The target is a nitroreductase from Chloroflexota: MKEEIERALQTDSLIDITTTGRMTGQSHRIEIAFHYLDQDIYISGMPGRRDWYANLVANPEFTLHLKQSIQADIPAIATPILDEAQRRKVLANIIQKWGRQNELESFVKNSPLVEVQLNIGENTA

The starting design is an 82-residue minibinder: SLEEYIEDFEEYMEDQIGNMQDFNLSPEELKIRAQKAYEAAKEAVKEFLETMKSKFSEEDLKRFEKEAYEIFFELLRAFLSQ

Computed backbone of the complex, before any changes:
């Protein structure tokens, strides 16, 4: 992973993602928070249904757009995290940063959560 | 169908506006983000119309554009009134 991308993951808090709308195939570019924990990238949200989550479940390939410390458009793949123990571990860290640790069980049960793998491409032309 | 595109746009805007609750932002920063959301909605409408123009009549495109902005402003008003 390139050094500038790693620095952005460590310092930035907001990105855009471009997903494929599952109903029409239309691109949906939205702003969203991400979380870089132990060199792993996560996207989540408040409990409840999300268009971006439904779109990523239907088509896990998307583009992650760094926009704060640097500008970069990176192909990515999302993997939903469904295992309760894994969800609890990750979400506990996320909601502590939001000051919502008293709501953990609601987040574990109902929050969207994906892990993101970036395709950075180490060989450039 | 036209209705699928309108529903797709509505869900898209629900994310565009609703995700701001996850940003842990001050009230002042939320106001700035709401202004950016409007600019993003305008770009989204343009992109939808561009892809739809080969599939839909001019009458349908005009209806989509009208309904898309009505949807966006209803969602934005509801969000800001919380």
């Amino acid at each position: 992973m390139k050094e500038e991308i790693e620095r952005a993951l460590q310092t930035d808090s907001l990105i855009d993602i471009t997903t494929t709308g599952r109903m029409t195939g239309q691109s949906h570019r939205i702003e969203i928070a991400f979380h870089y924990l132990d060199q792993d990238i996560y996207i989540s949200g408040m409990p409840g249904r999300r268009d971006w989550y439904a779109n990523l479940v239907a088509n896990p390939e998307f583009t992650l757009h760094l926009k704060q410390s640097i500008q970069a458009d990176i192909p990515a793949i999302a993997t939903p995290i469904l295992d309760e123990a894994q969800r609890r571990k990750v979400l506990a860290n996320i909601i502590q940063k939001w000051g919502r640790q008293n709501e953990l069980e609601s987040f574990v049960k109902n929050s969207p959560l994906v892990e993101v793998q970036l395709n950075i491409g180490e060989n450039t032309a | 169908s036209l209705e699928e595109y309108i529903e797709d746009f509505e869900e898209y805007m629900e994310d565009q506006i609703g995700n701001m609750q996850d940003f842990n932002l001050s009230p002042e920063e939320l106001k700035i983000r709401a202004q950016k959301a409007y600019e993003a909605a305008k770009e989204a409408v343009k992109e939808f119309l561009e892809t739809m123009k080969s599939k839909f009549s001019e009458e349908d495109l005009k209806r989509f554009e009208k309904e898309a902005y009505e949807i966006f402003f209803e969602l934005l008003r509801a969000f800001l009134s919380q």

The binder's first helix runs from the target's R22–T24 loop along its Q26–A33 strand, passing target D51 and W52 and ending near target L14, G45 and M46. The second helix reaches target Q26 and E31. Every structure and every effect on binding here is computed, not measured. Each candidate is built on the working design, the best so far, and compared with it.

The first candidate combines D15→E and Q16→D. Binder D15 rests against target I30, D51 and W52 and hydrogen-bonds to the backbone of the last two, while binder Q16 only grazes the strand. The prediction is a large regression from the starting design. No reliable bound arrangement emerges, so contacts cannot show which mutation is responsible.

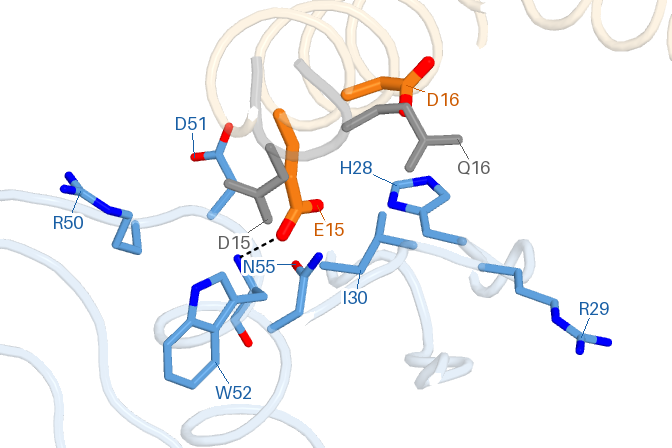
Binder D15→E and Q16→D near target R29, I30, D51 and W52, with old side chains gray, new ones orange and target residues blue. Each close-up shows one of several predicted models, with close polar atoms joined by dashes; the text goes by what most predictions agree on, which may be fewer bonds.

Next, D15→E is paired with Q21→Y, which replaces a glutamine lying against target M46. For this pair, predicted binding worsens sharply. Again the binder cannot be placed with confidence. Suspicion falls on the shared mutation, since glutamate keeps the charge of aspartate but carries it one carbon farther out.

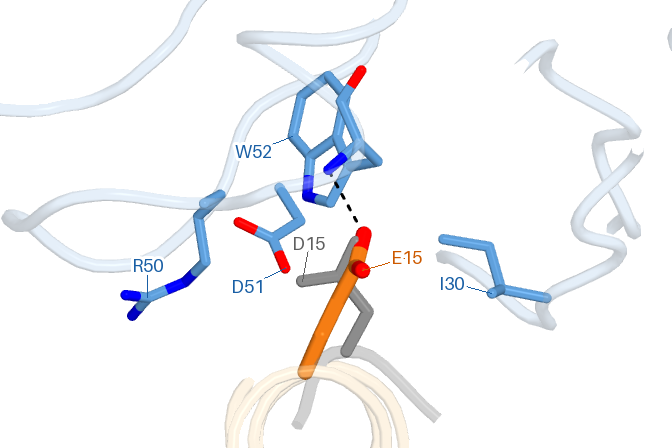
Binder D15→E beside target I30, R50, D51 and W52.

K31→R and R33→H alter the second helix, where binder K31 has no lasting target contact and binder R33 forms a salt bridge with target E31. Once both are in the sequence, affinity is expected to be higher, and this becomes the working design. Binder H33 hydrogen-bonds to target E31, and binder Q16 gains a bond to that residue's backbone. The compact histidine may let the strand settle against the binder, although neither mutation is tested alone.

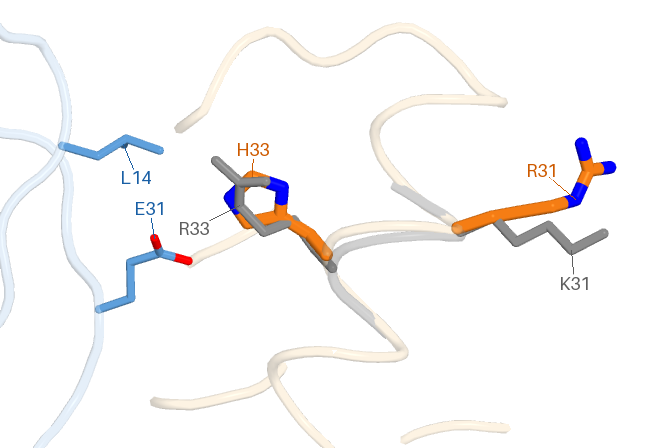
Binder R33→H and K31→R, with target L14 and E31.

The next candidate carries N19→Q and F48→L. Binder N19 hydrogen-bonds to the backbone of target E31, and binder F48 leans on target Q26. The computed result falls far behind the working design. Binder L48 keeps its contact, but Q19 merely brushes the strand, Q16 loses its backbone bond, and D15 no longer packs against target I30 and W52. The longer amide plausibly disturbs its neighbours' fit.

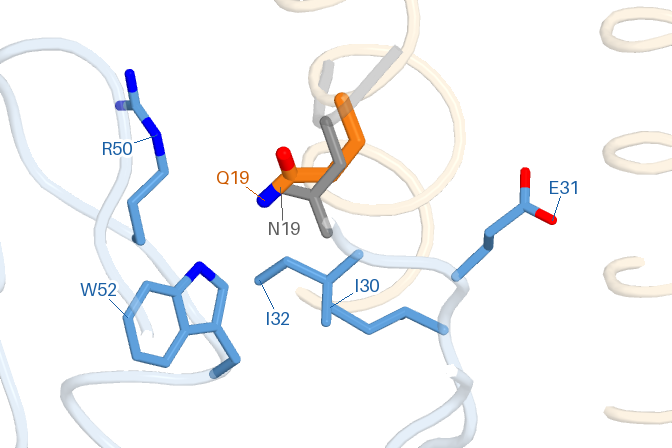
Binder N19→Q near target I30, E31, I32 and W52.

D22→E and F23→Y change the end of the first helix. Binder D22 touches target G45 and makes backbone hydrogen bonds with target M46 and W98; binder F23 nestles among target L14, E31, I32 and A33. Here modelled binding worsens greatly. Binder E22 forms a salt bridge with target R50 but leaves G45 and W98, while binder Y23 scarcely reaches the strand. The lost packing may outweigh the new charge pair.

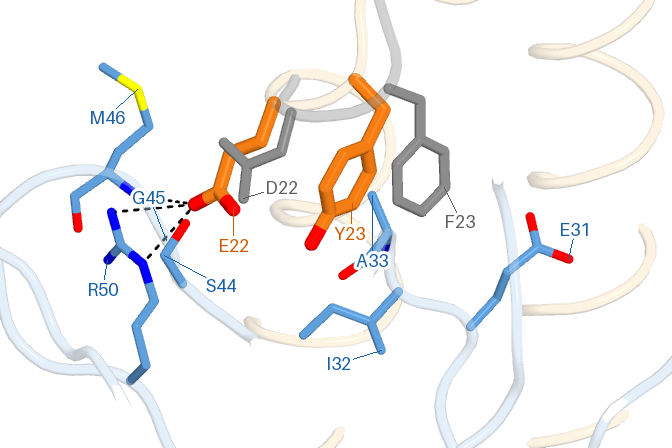
Binder D22→E and F23→Y among target E31, I32, A33, G45, M46 and R50.

F48→L now appears alone, replacing the ring beside target Q26. With this mutation in place, predicted affinity is lower. Leucine still touches Q26, so the contacts do not explain the loss, though a flat ring may cover a glutamine better than a branched side chain does.

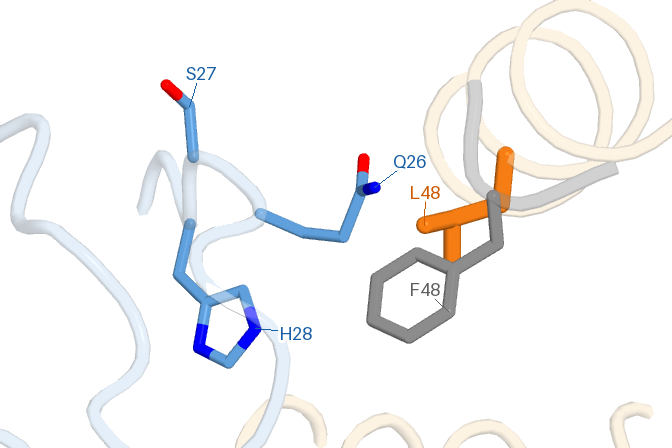
Binder F48→L beside target Q26, S27 and H28.

E4→S replaces a glutamate that skims target M23 and T24, and D15→P removes the aspartate bonded to the target backbone at D51 and W52. The pair is predicted to be a large step back. No dependable complex is found. Proline cannot make the aspartate's side-chain hydrogen bonds and tends to break helices, making it the likelier cause.

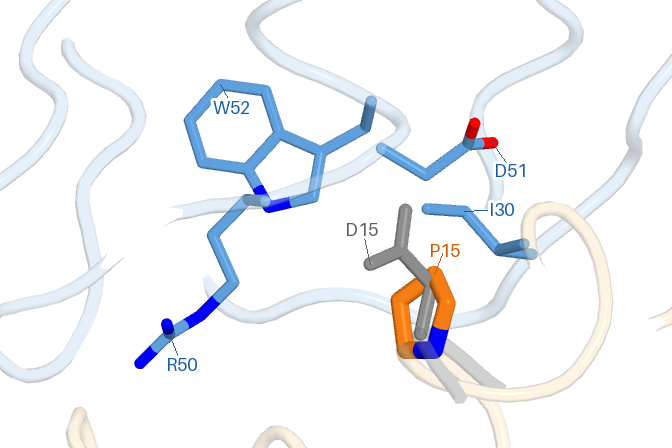
Binder D15→P, overlaid on the earlier design's pose, near target I30, D51 and W52.

D22→S shortens the binder residue facing target G45, M46 and W98, and comes with F48→L opposite target Q26. The consequence is much poorer computed binding. Binder S22 touches target M46 and W98 without hydrogen-bonding to either, and binder Q16 loses its bond too. Because F48→L alone costs less, the serine probably adds a penalty of its own.

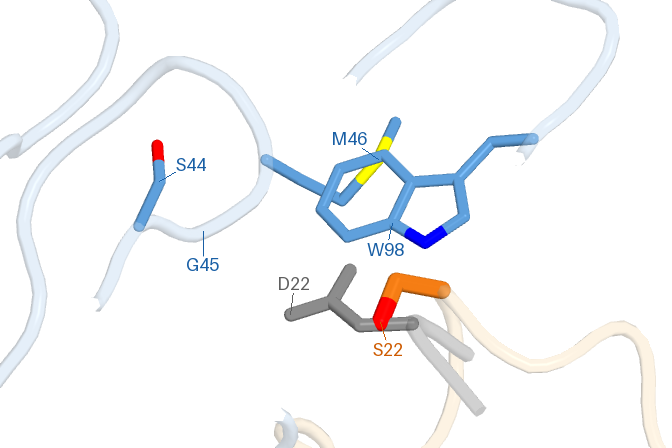
Binder D22→S near target S44, G45, M46 and W98.

Y12→Q replaces a tyrosine that lies across target H28, R29 and I30 and hydrogen-bonds to the R29 backbone. Once glutamine is there, expected affinity is higher, and the mutation joins the working design. Binder Q12 keeps the backbone bond and the packing against target H28 and I30. A slimmer, flexible side chain may satisfy the strand edge more comfortably than a ring.

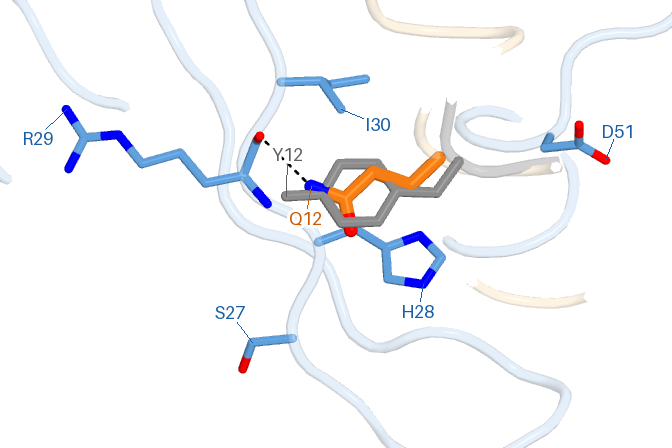
Binder Y12→Q along target H28, R29 and I30.

N19→W and Q21→Y introduce aromatic rings. Binder N19 bonds to the backbone of target E31 and touches I32, while binder Q21 meets target M46. The modelled outcome is a large regression. Binder W19 packs against target L14, E31 and I32 without the backbone bond, and binder Y21 finds no stable partner. Binder F23 loses target L14 and E31, suggesting that tryptophan competes for its place.

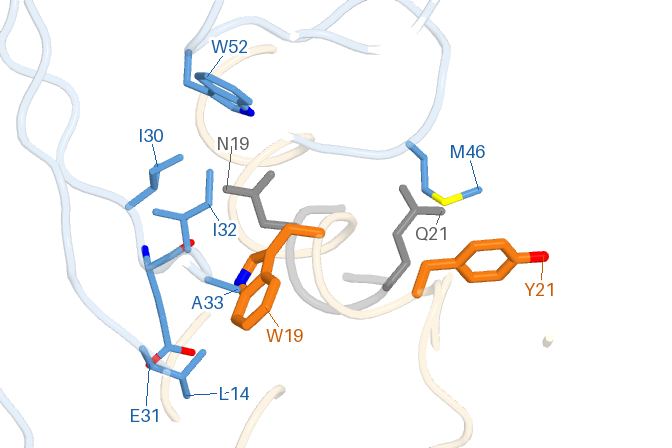
Binder N19→W and Q21→Y, with target L14, E31, I32 and M46.

Q12→E and F23→Y alter the amide bonded to the backbone of target R29 and the ring beside target L14 and E31–A33. With these two, predicted binding worsens. Binder Y23 keeps its packing this time and adds hydrogen bonds to target E31 and I32, but binder E12 loses the bond to R29. A carboxylate cannot donate a hydrogen bond as an amide can, which may explain the decline, though tyrosine could share the blame.

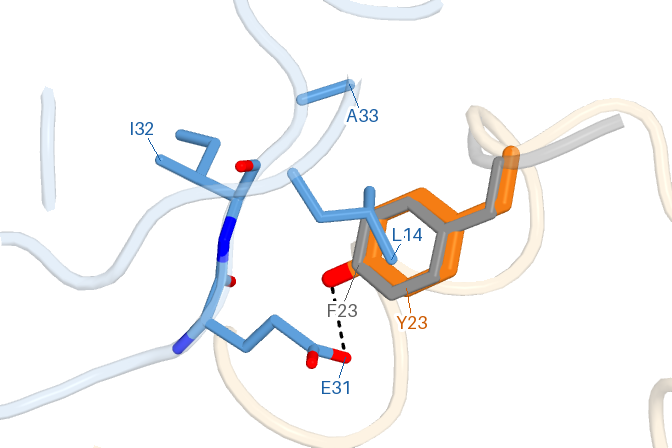
Binder F23→Y among target L14, E31, I32 and A33.

E4→M sits at the fringe of target M23 and T24, and Q16→N shortens the amide bonded to the backbone of target E31. With both in the sequence, computed affinity is about unchanged, and neither is kept. Binder M4 now packs against the loop, while N16 retains the bond and touches target I30. Additional contacts need not improve a prediction.

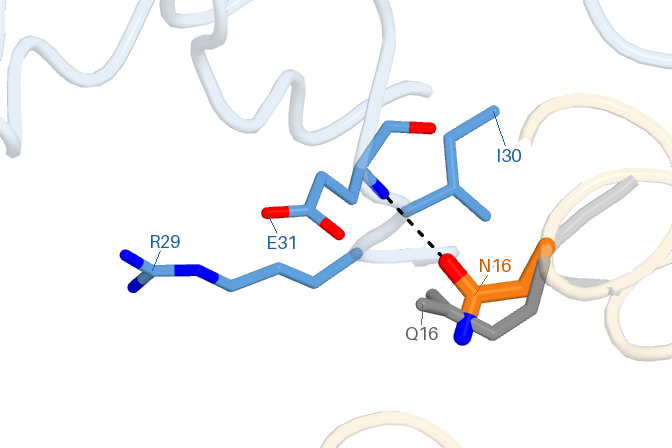
Binder Q16→N beside target R29, I30 and E31.

D15→E and D22→E lengthen two binder aspartates, the first facing target I30, D51 and W52, the second target G45, M46 and W98. The candidate is predicted to fall far below the working design. Both glutamates still hydrogen-bond to the target backbone, but binder E15 loses target I30 and binder E22 loses target W98. Binder N19 and Q21 also lose packing, so the extra length may hold the helix away from the surface.

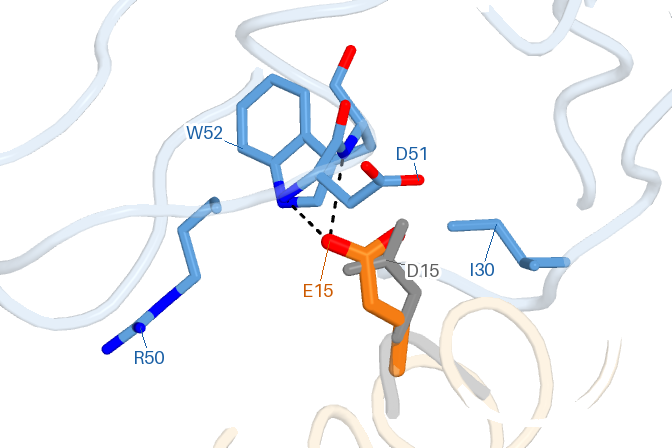
Binder D15→E near target I30, R50, D51 and W52.

Q16→R and F48→Q replace the binder's partners for the backbone of target E31 and for target Q26, respectively. Their modelled consequence is much weaker binding. Binder R16 bonds to the backbone of target R29 and touches I30, exactly the contacts that binder Q12 loses, while binder Q48 hardly meets Q26. Arginine appears to displace a neighbour, and losing the ring probably adds to the cost.

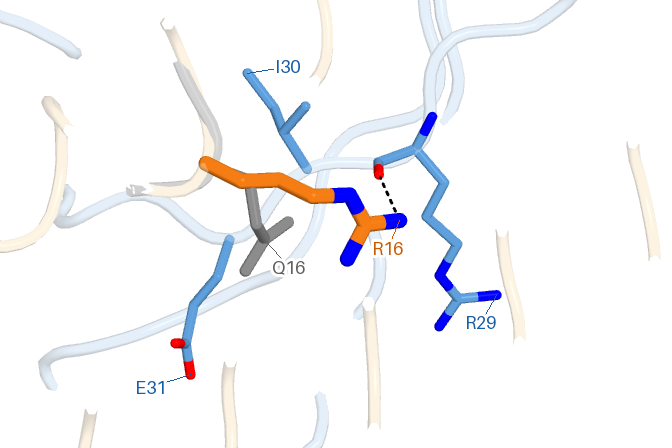
Binder Q16→R along target R29, I30 and E31.

E4→S, at the edge of the target loop, returns with E11→D. Binder E11 forms a salt bridge with target R22 but also lies against the like-charged target D51. After both mutations, expected affinity is about the same, and the working design stands. Binder S4 remains peripheral and D11 loses the salt bridge. That bridge may matter little, or its loss may be offset as binder E14 ceases to lie near target D51.

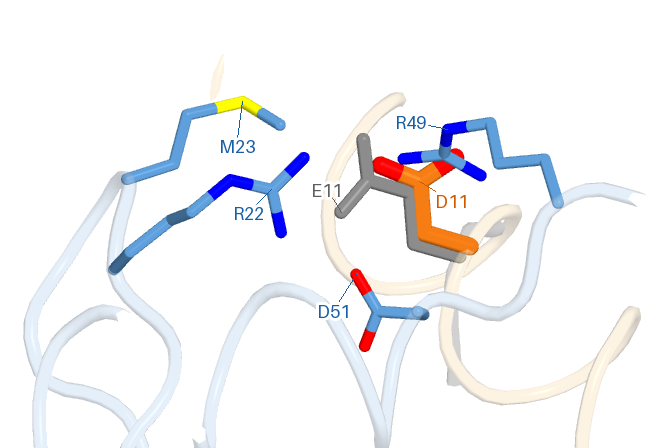
Binder E11→D among target R22, M23, R49 and D51.

F23→H puts a smaller, polar ring where phenylalanine meets target L14, E31, I32 and A33. The prediction is a regression from the working design. Binder H23 still touches target L14 and E31 and hydrogen-bonds to the latter, but gives up I32 and A33. Broad nonpolar contact seems worth more here than an added hydrogen bond.

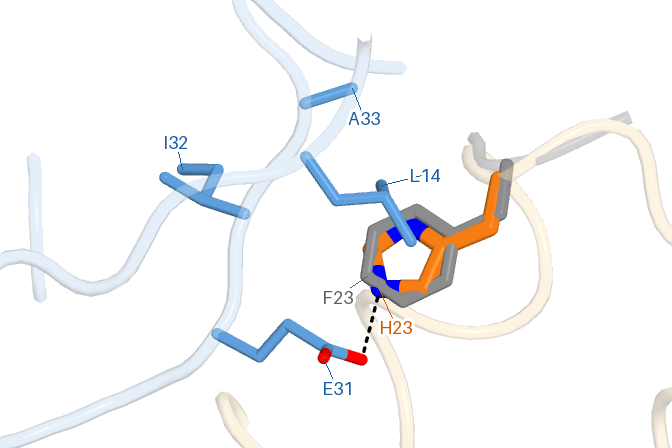
Binder F23→H beside target L14, E31, I32 and A33.

E4→L and M52→L replace the glutamate that skims target M23 and T24 and a methionine with no persistent target contact. For this pair, predicted binding improves, and both enter the working design. Binder L4 packs against target M23 and T24, and binder E11 regains M23, while binder L52 stays off the interface. Leucine plausibly suits the target's methionine, but E4→M made similar contacts in a candidate that gained nothing, so M52→L may contribute from within the binder.

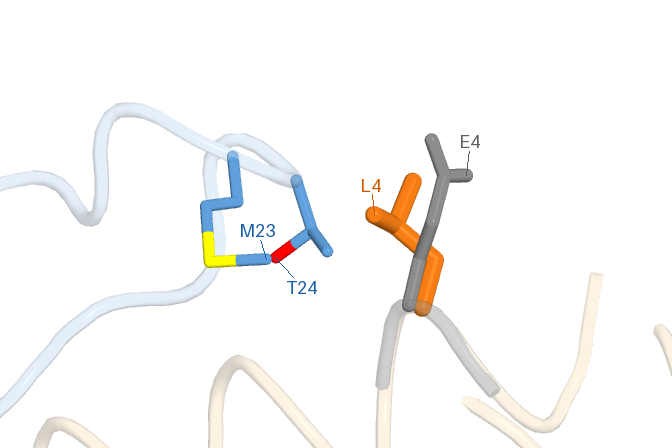
Binder E4→L next to target M23 and T24.

P27→E changes a second-helix residue that makes no sustained contact with the target. Once it is in the sequence, modelled affinity is essentially unchanged, and the mutation is not kept. The glutamate finds no partner either, consistent with a position outside the interface.

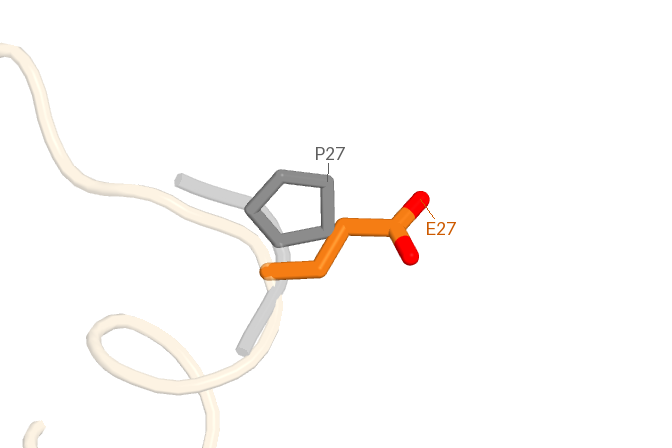
Binder P27→E, with no target residue near enough to draw.

N19→M and F48→R remove an amide that bonds to target W52 and the E31 backbone, and the ring against target Q26. The computed outcome is a large regression. Binder M19 touches target E31 and I32 but makes neither hydrogen bond; binder R48 keeps Q26 and bonds to the backbone of target S27. Binder D8, Q12 and Q21 each lose some packing. The missing amide bonds are a plausible cause, though the mutations are not separated.

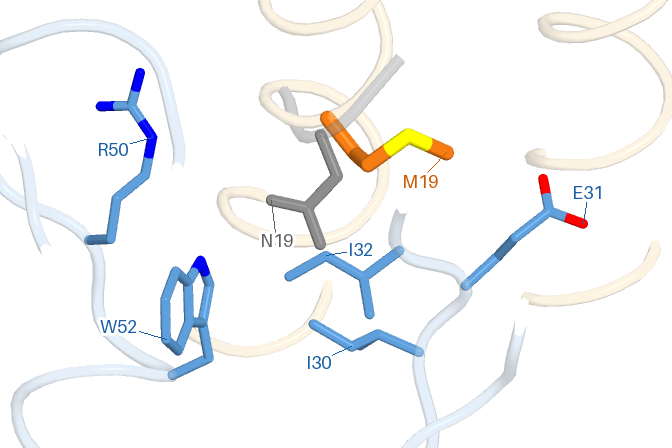
Binder N19→M near target I30, E31, I32 and W52.

The best design overall carries E4→L, Y12→Q, K31→R, R33→H and M52→L. It has a confidently modelled interface and is predicted to bind far better than the start. Its sequence is: SLELYIEDFEEQMEDQIGNMQDFNLSPEELRIHAQKAYEAAKEAVKEFLETLKSKFSEEDLKRFEKEAYEIFFELLRAFLSQ

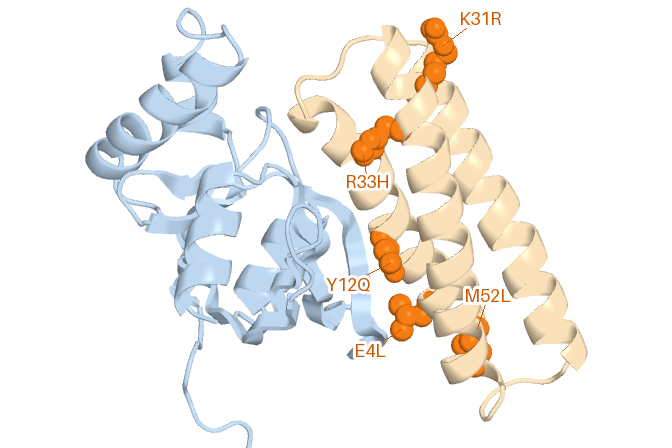
The final complex, with the target pale blue, the binder pale orange and the side chains that differ from the start as orange spheres.

Against this target, the predictions favor a helix whose polar side chains are just long enough to meet exposed backbone. On the binder, that means aspartate at 15 for target D51 and W52, aspartate at 22 for target M46, glutamine at 12 for target R29, and asparagine at 19 with an amide at 16 for target E31. Around these, they favor phenylalanine at 23 against target L14, I32 and A33, phenylalanine at 48 against target Q26, and, on the evidence of paired mutations only, histidine at 33 and leucine at 4.

Binder positions 11 and 27 appear more tolerant. The changes to avoid, many likewise seen only in pairs, are replacing the short side chains at 15, 19 and 22, putting a charge at 12 or 16, making the ring at 23 polar, and removing the ring at 48. A new salt bridge or hydrogen bond is not predicted to help when it comes at the expense of these backbone bonds and the packing around them.